A tryptophan, with a second one close by in the same β-sheet, marked this site on a DUF5655 domain-containing protein from an unclassified Nocardioides. The starting design was a 78-residue minibinder.

Target: MSGAPAAPRTAEELFRADPAGLAAYRIVHEALVGWGGCEERVGRSQLGFRRARGFAWLWNPRQYLRHATADVVLTFALDHEVASPRIKQAVRTSPLHVVHHVELADPAVDLDPELLGWLHEAYDRA

Starting binder: MEEFSVAAKEPVEYDGKQGYEAEVYNDDGEIVLIIYLYKDESTGELKIEEVKPFEDLSEDDIKKIVEELKKKIREEYE

This is the structural model for those sequences.
């Protein structure tokens, strides 16, 4: 038997101690399935969603950011920067690839039609 | 041949230091690393305070990322 702890294999394992993260995952997962599905990549510390390339991620910022205000972040990639006070940070990683992140203080409220619309656009581009 | 994109957040003061929080992304747009830096008042140089990986990165990759990050911080905020 291995002496090393196992990495999470599912989104539920990744967010086991993060109720907000799990709530966000369930909402995002339902939306993505409705749009046609995608690959989930469960990392050590984040969940990635992928089609031809990665387009969205969920992660808990408390372990990483000293000034985090939420227990889960949705990150998504578009070919342009969205101008909205909801976007905590946008990072251009290549000419047509801008990564946005939104802290989700209350996923059931914050994952509204506007935010899901941006995620849908990211999904369609992937 | 991994390529990384680096974004630094605007400078903040904490614990009496001018500090920076930087996010590092791979080509897919996946965040791989958070880096905290501060400006050493005695030398004027940017120094690493903390490196928080989302995944294992080689020392060579981290070194290249840090040098690119220092360049970006000097260009954007200093």
């Amino acid at each position: 038997m291995s002496g090393a702890p196992a990495a999470p294999r599912t989104a539920e394992e990744l967010f086991r101690a993060d109720p907000a993260g799990l709530a966000a995952y369930r909402i995002v997962h339902e939306a993505l399935v409705g749009w046609g599905g995608c690959e989930e990549r469960v990392g050590r510390s984040q969940l990635g969603f992928r089609r031809a390339r990665g387009f969205a991620w969920l992660w808990n910022p408390r372990q990483y950011l000293r000034h985090a205000t939420a227990d889960v972040v949705l990150t998504f990639a578009l070919d342009h920067e969205v101008a909205s006070p909801r976007i905590k940070q946008a990072v251009r990683t290549s000419p047509l690839h801008v990564v946005h992140h939104v802290e989700l203080a209350d996923p059931a409220v914050d994952l509204d039609p506007e935010l899901l619309g941006w995620l849908h656009e990211a999904y369609d581009r992937a | 041949m991994e390529e990384f994109s680096v974004a630094a957040k605007e400078p903040v003061e904490y614990d009496g230091k001018q500090g920076y929080e930087a996010e590092v992304y791979n080509d897919d747009g996946e965040i791989v690393l958070i880096i905290y830096l501060y400006k050493d008042e005695s030398t004027g140089e940017l120094k690493i305070e903390e490196v928080k990986p989302f995944e294992d990165l080689s020392e060579d990759d981290i070194k290249k990322i840090v040098e690119e990050l220092k360049k970006k911080i000097r260009e954007e905020y200093e």

All structures were computed, and each mutation's effect was inferred from the predicted interface rather than measured. Each round modified the best design so far, the incumbent. Residues belong to the binder unless labelled as the target's.

## Round 1: E21Y, E49Q

Glu21 rested on target Leu65, and Glu49 formed a salt bridge with target Arg66. Given E21Y and E49Q, the model expected essentially unaltered binding, so the starting design stayed. Tyr21 kept the leucine contact, while Gln49 only grazed the arginine. Glu50 still paired with that arginine, which may have cushioned the loss.

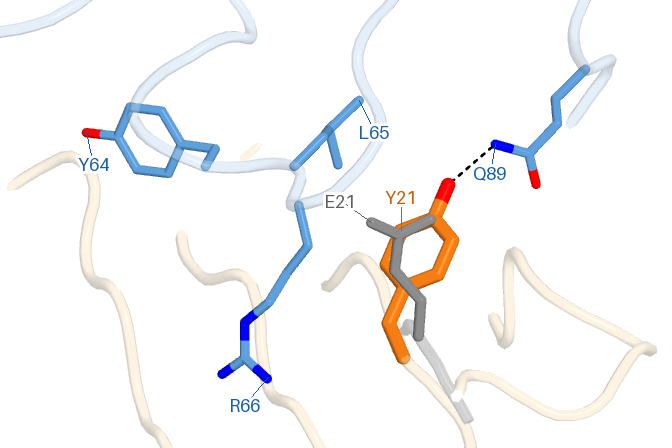
E21Y, with the old side chain gray, the new one orange, and target Tyr64, Leu65, Arg66 and Gln89 blue. Dashes in these pictures mark polar contacts in a single prediction; the text follows the consensus of the predictions, so the two can differ.

## Round 2: S5T, F54Y

Ser5 hydrogen-bonded to the backbone of target Thr93, and Phe54 lay against target Trp59 and Tyr64. Set against the incumbent, S5T with F54Y was predicted to be weaker and was dropped. The model could not place it reliably, so contacts offered no explanation.

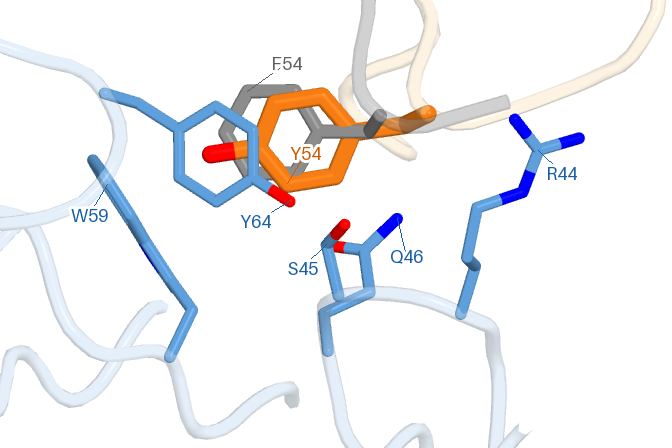
F54Y beside target Gln46, Trp59 and Tyr64.

## Round 3: G29P

Gly29, in a loop, only brushed target Trp57, His97 and Val99. Compared with the incumbent, the binder carrying G29P showed a gain in predicted affinity and replaced it. Pro29 nestled against all three and target Ala77. Asp28 gained hydrogen bonds to target Gly54, and Tyr25 one to target His101, although Ile31 and Ile34 lost some packing. The proline ring probably filled a largely nonpolar hollow that glycine left empty, and may also have stiffened the loop.

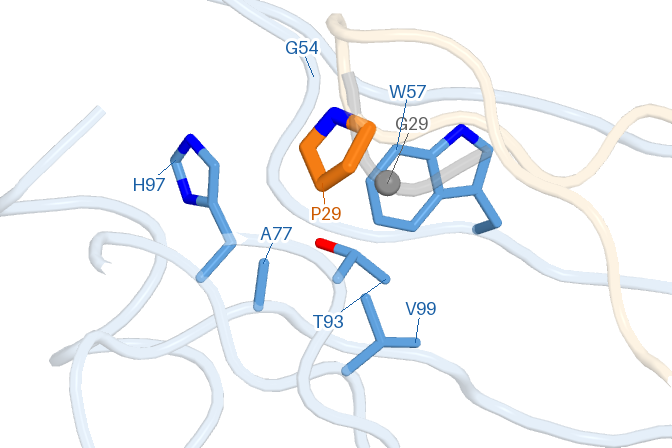
G29P among target Trp57, Ala77, His97 and Val99.

## Round 4: Y25T, Y36V, F54W, D56W

Tyr25 covered target Val91, Thr93 and Val99, and Tyr36 hydrogen-bonded to the target backbone at Tyr64 and Arg66. Phe54 met target Gln46, Trp59 and Tyr64, while Asp56 had no regular partner. The variant's modelled binding fell far below the incumbent's, and it was discarded. No dependable pose emerged. Losing two tyrosine rings and crowding position 54 were both plausible causes.

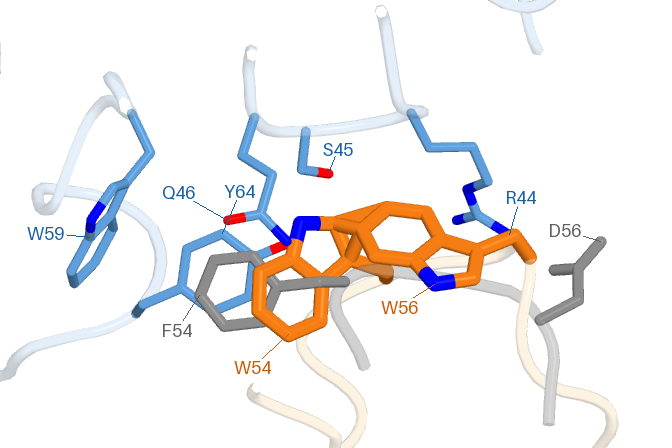
F54W and D56W, laid onto the earlier design's pose, near target Arg44, Trp59 and Tyr64.

## Round 5: S5Y, Y25T, D28H, F54V

Ser5 and Tyr25 shared target Thr93, Asp28 paired with target Arg50, and Phe54 leaned on target Trp59 and Tyr64. If these four mutations were introduced, the model predicted, binding would weaken greatly. The incumbent stayed. The variant's placement was uncertain, and no single mutation could be blamed.

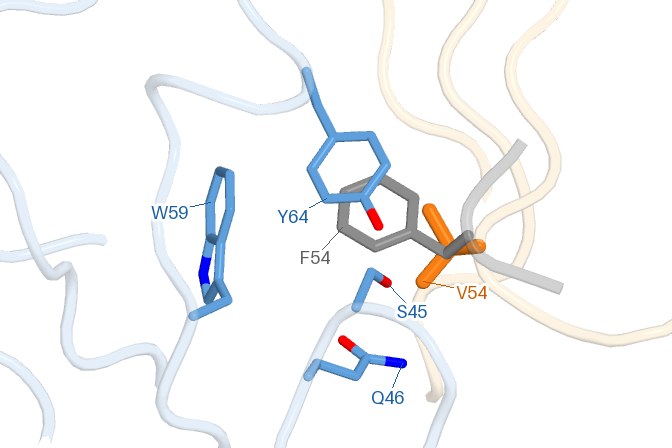
F54V beside target Gln46, Trp59 and Tyr64.

## Round 6: E21G, D28Y, E30V, E49D

Glu21 now only skimmed the target, whereas Asp28, Glu30 and Glu49 formed salt bridges with target Arg50, Arg41 and Arg66, respectively. Given these mutations, the model expected sharply diminished binding, and none was kept. The pose was unreliable, but removing acids that faced arginines plausibly contributed.

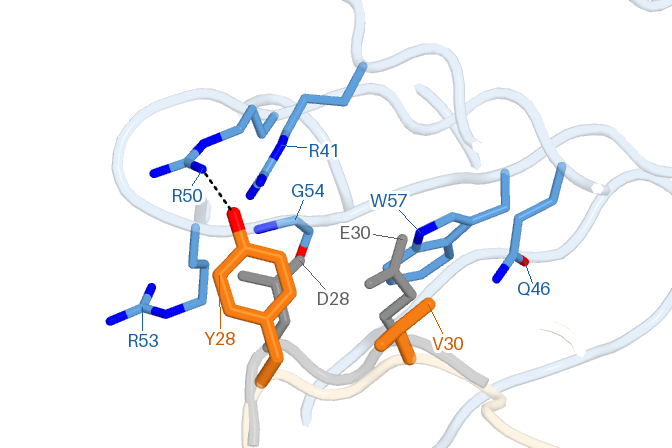
D28Y and E30V near target Arg41, Arg50 and Trp57.

## Round 7: D28M, I31S, E49Q, K52F

Asp28 and Glu49 held their salt bridges, the Ile31 backbone bonded to target Gln46, and Lys52 touched target Gln63 and Tyr64. Versus the incumbent, this combination was computed to be much weaker and was set aside. It had no trustworthy pose. E49Q had been tolerated in round 1, so suspicion fell on the other three.

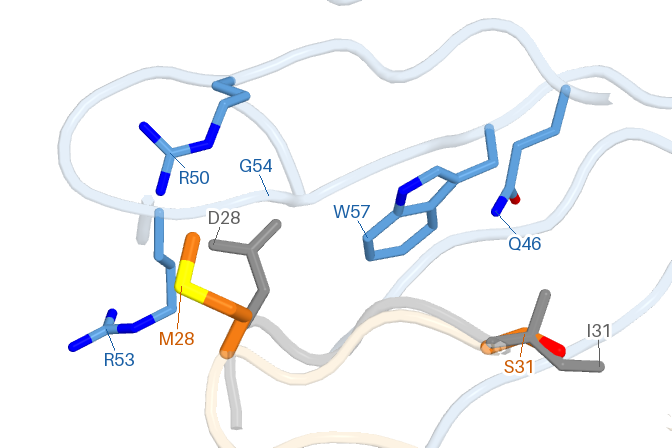
D28M and I31S, laid onto the earlier design's pose, near target Gln46, Arg50 and Gly54.

## Round 8: E30Y, P53T

Glu30 paired with target Arg41 and lay on target Trp57, while the Pro53 backbone bonded to target Tyr64. Relative to the incumbent, the binder carrying E30Y and P53T showed a large loss of predicted affinity and was rejected. Thr53 kept the backbone bond, and Tyr30 contacted target Arg41, Gln46 and Trp57. However, the salt bridge vanished and Pro29 slipped off target His97 and Val99, suggesting that the bulky ring displaced the loop.

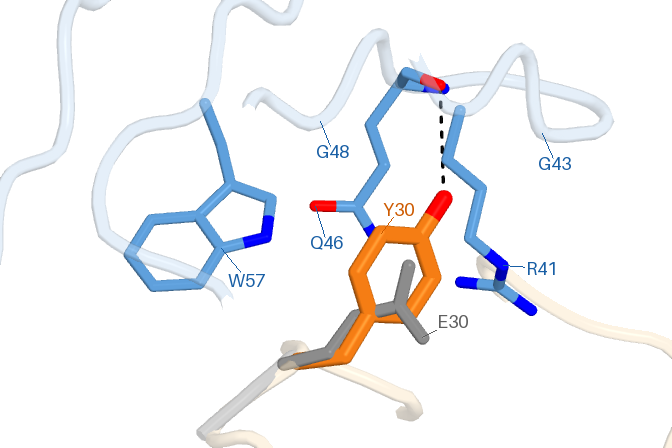
E30Y beside target Arg41, Gln46 and Trp57.

## Round 9: V12F, I31L

Val12 made no lasting contact, and Ile31 held target Gln46 through its own backbone. The variant's predicted binding outperformed the incumbent's, and both mutations were carried forward. Leu31 kept the bond and also reached target Trp59, while Phe12 found no steady partner. Leucine branches farther from the backbone than isoleucine, which may have suited the tryptophan, though I31L was never tested alone.

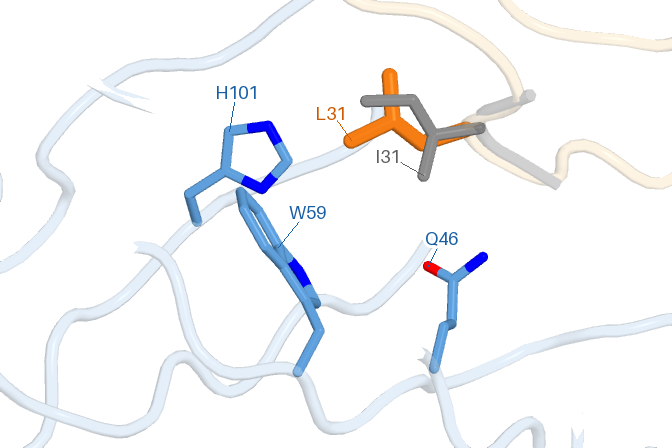
I31L near target Gln46, Trp59 and His101.

## Round 10: E30G, K52R

Glu30 rested on target Trp57, and Lys52 lay along target Tyr64 while bonding to the backbone of target Gln63. With E30G and K52R introduced, binding was expected to weaken severely, so the incumbent stood. Gly30 scarcely reached the target, and Pro29 lost target Ala77 and Val99. Arg52 stayed on the tyrosine but brought its positive charge near target Arg66. A looser loop, repulsion or both may have outweighed a new salt bridge from Asp56 to target Arg44.

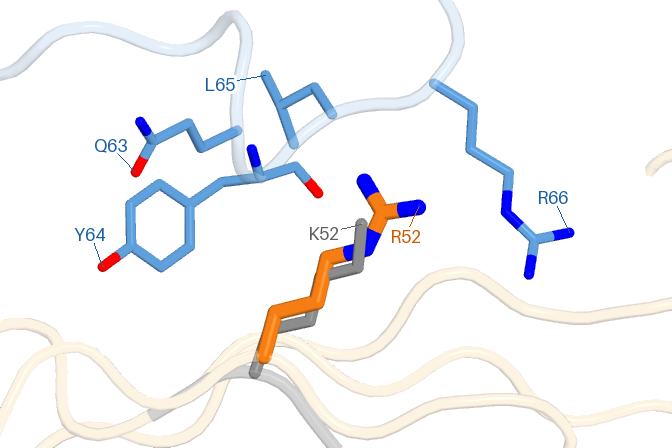
K52R beside target Gln63, Tyr64 and Arg66.

## Round 11: E50D

Glu50 shared target Arg66 with Glu49. Given E50D, the model expected about the same binding, and glutamate was retained. The shorter aspartate lost the salt bridge, suggesting, as in round 1, that one acidic partner was enough for this arginine.

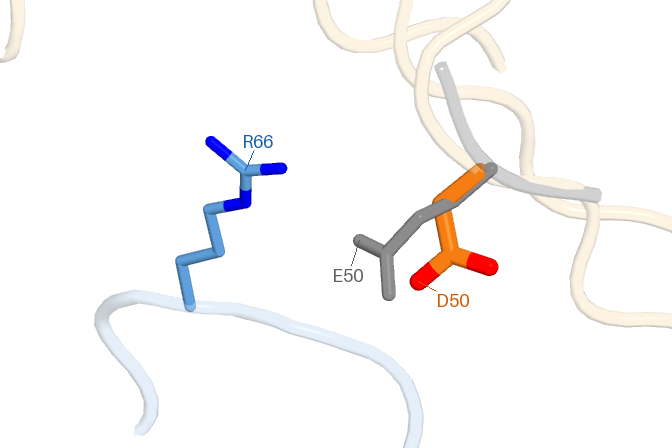
E50D with target Arg66.

## Round 12: P29A, I34L, E49L, P53I

Pro29 occupied its hollow, and Ile34 touched target Tyr64 and Leu65. Glu49 paired with target Arg66, and the Pro53 backbone with target Tyr64. Against the incumbent, this variant was modelled as far weaker and was dropped. Ala29 only grazed the hollow, Leu34 lost target Leu65, Leu49 had no partner, and the Ile53 backbone switched to target Ser45. Underfilling the hollow was one likely cost among several.

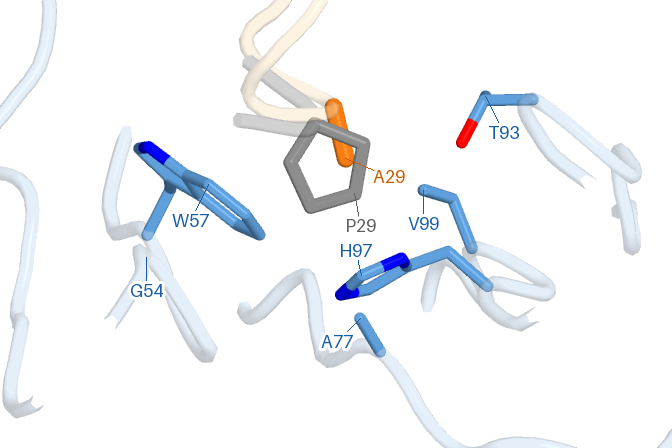
P29A among target Trp57, Ala77, His97 and Val99.

## Round 13: Q18K, E23K, F54L, Y77F

Glu23 hydrogen-bonded to target His101, and Phe54 lay against target Gln46, Trp59 and Tyr64. Gln18 and Tyr77 had no steady contacts. The variant surpassed the incumbent in predicted binding, and all four mutations were adopted.

Lys23 bonded to target Gln89 and lay against target His101. Leu54 kept the old packing and added a bond from its backbone to target Ser45. Phe12 now reached target His67, while Tyr36 and Pro53 lost their bonds to target Tyr64. Lys18 and Phe77 remained out of contact, making positions 23 and 54 the likelier contributors, perhaps by letting the binder settle differently.

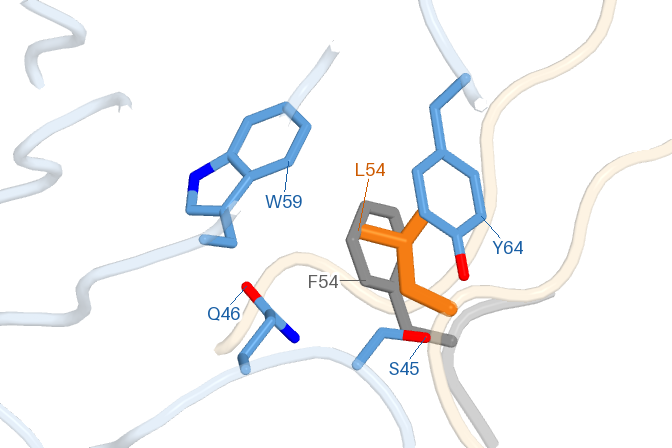
F54L beside target Ser45, Gln46, Trp59 and Tyr64.

## Round 14: Y36W

Tyr36 lay against target Arg66 and hydrogen-bonded to its backbone. Compared with the incumbent, the binder carrying Y36W lost predicted affinity and was not kept. Trp36 touched target Leu65 and Arg66, but the hydrogen bond disappeared and Phe12 left target His67. The larger ring apparently could not make up for a well-placed hydroxyl.

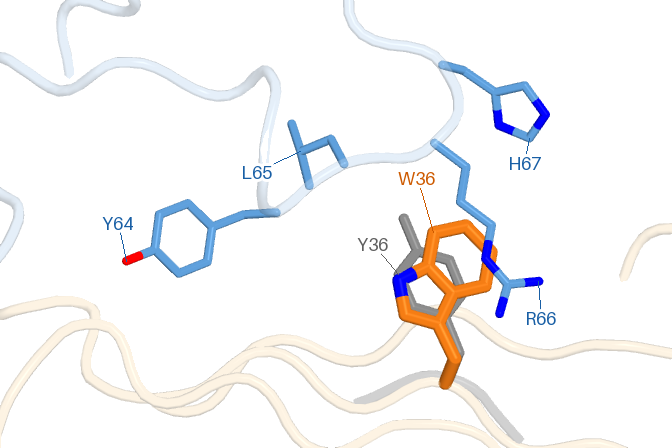
Y36W near target Leu65, Arg66 and His67.

## Round 15: Y14F, D28S, L31M, E55Q

Tyr14 brushed target Arg66, Asp28 paired with target Arg50, and Leu31 touched target Trp59. Glu55 engaged target Gly43, Arg44 and Gln46. The variant's computed binding underperformed that of the incumbent, which remained in place. Phe14 settled onto target Arg66 and Met31 preserved the leucine's contacts, but Ser28 lost the salt bridge and Gln55 disengaged. Removing the two acids seemed the likeliest cause.

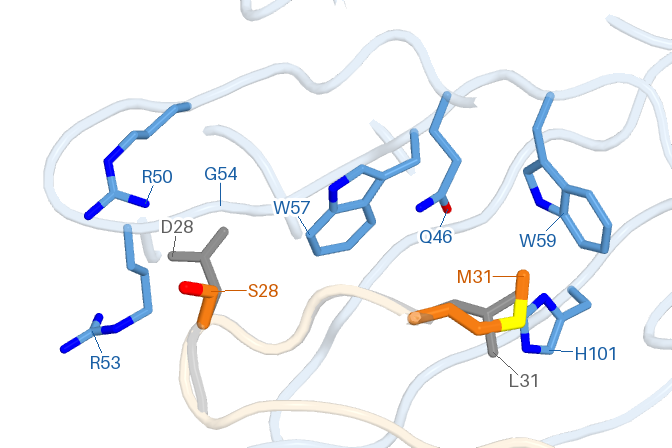
D28S and L31M near target Gln46, Arg50, Gly54 and Trp59.

## Round 16: P29A, D56R

Pro29 sat against target Trp57, Ala77, His97 and Val99, while Asp56 only just met target Arg44. If P29A and D56R were introduced, binding was predicted to weaken, so neither was kept. Ala29 retained only target His97, and Arg56 made no steady contact. The missing ring probably mattered, although a positive charge near the target's arginines may also have hurt.

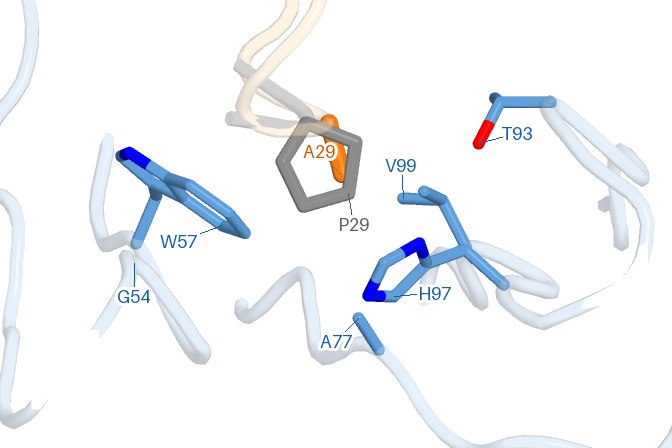
P29A with target Trp57, Ala77, His97 and Val99.

## The final design and the target's preferences

The round 13 design was the best overall, with a confidently modelled interface and far better predicted binding than the start. It carried V12F, Q18K, E23K, G29P, I31L, F54L and Y77F.

Final binder: MEEFSVAAKEPFEYDGKKGYEAKVYNDDPELVLIIYLYKDESTGELKIEEVKPLEDLSEDDIKKIVEELKKKIREEFE

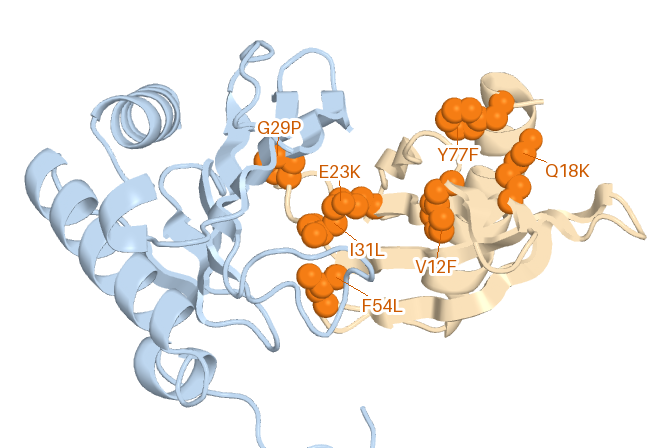
The final complex, with the target pale blue, the binder pale orange and side chains that differ from the start as orange spheres.

The predictions most clearly favored proline at position 29, in the hollow beside target Trp57, and tyrosine over tryptophan at 36, bonded to the backbone of target Arg66. Single mutations supported both choices.

Combined mutations gave less direct support for acids at 28, 30 and 55, facing an arginine-rich part of the target. Every variant that replaced Asp28 or Glu30 fared worse. The favored designs also had leucines at 31 and 54 on target Trp59, Lys23 at target Gln89, and Tyr25 across target Val91, Thr93 and Val99. Either Glu49 or Glu50 appeared sufficient for target Arg66, but losing both was never tested.

The predictions argued against shrinking Pro29, removing the acids that flank it or enlarging Tyr36. More tentatively, they disfavored larger aromatics or valine at 54, threonine at 25, and an arginine at 52 close to target Arg66.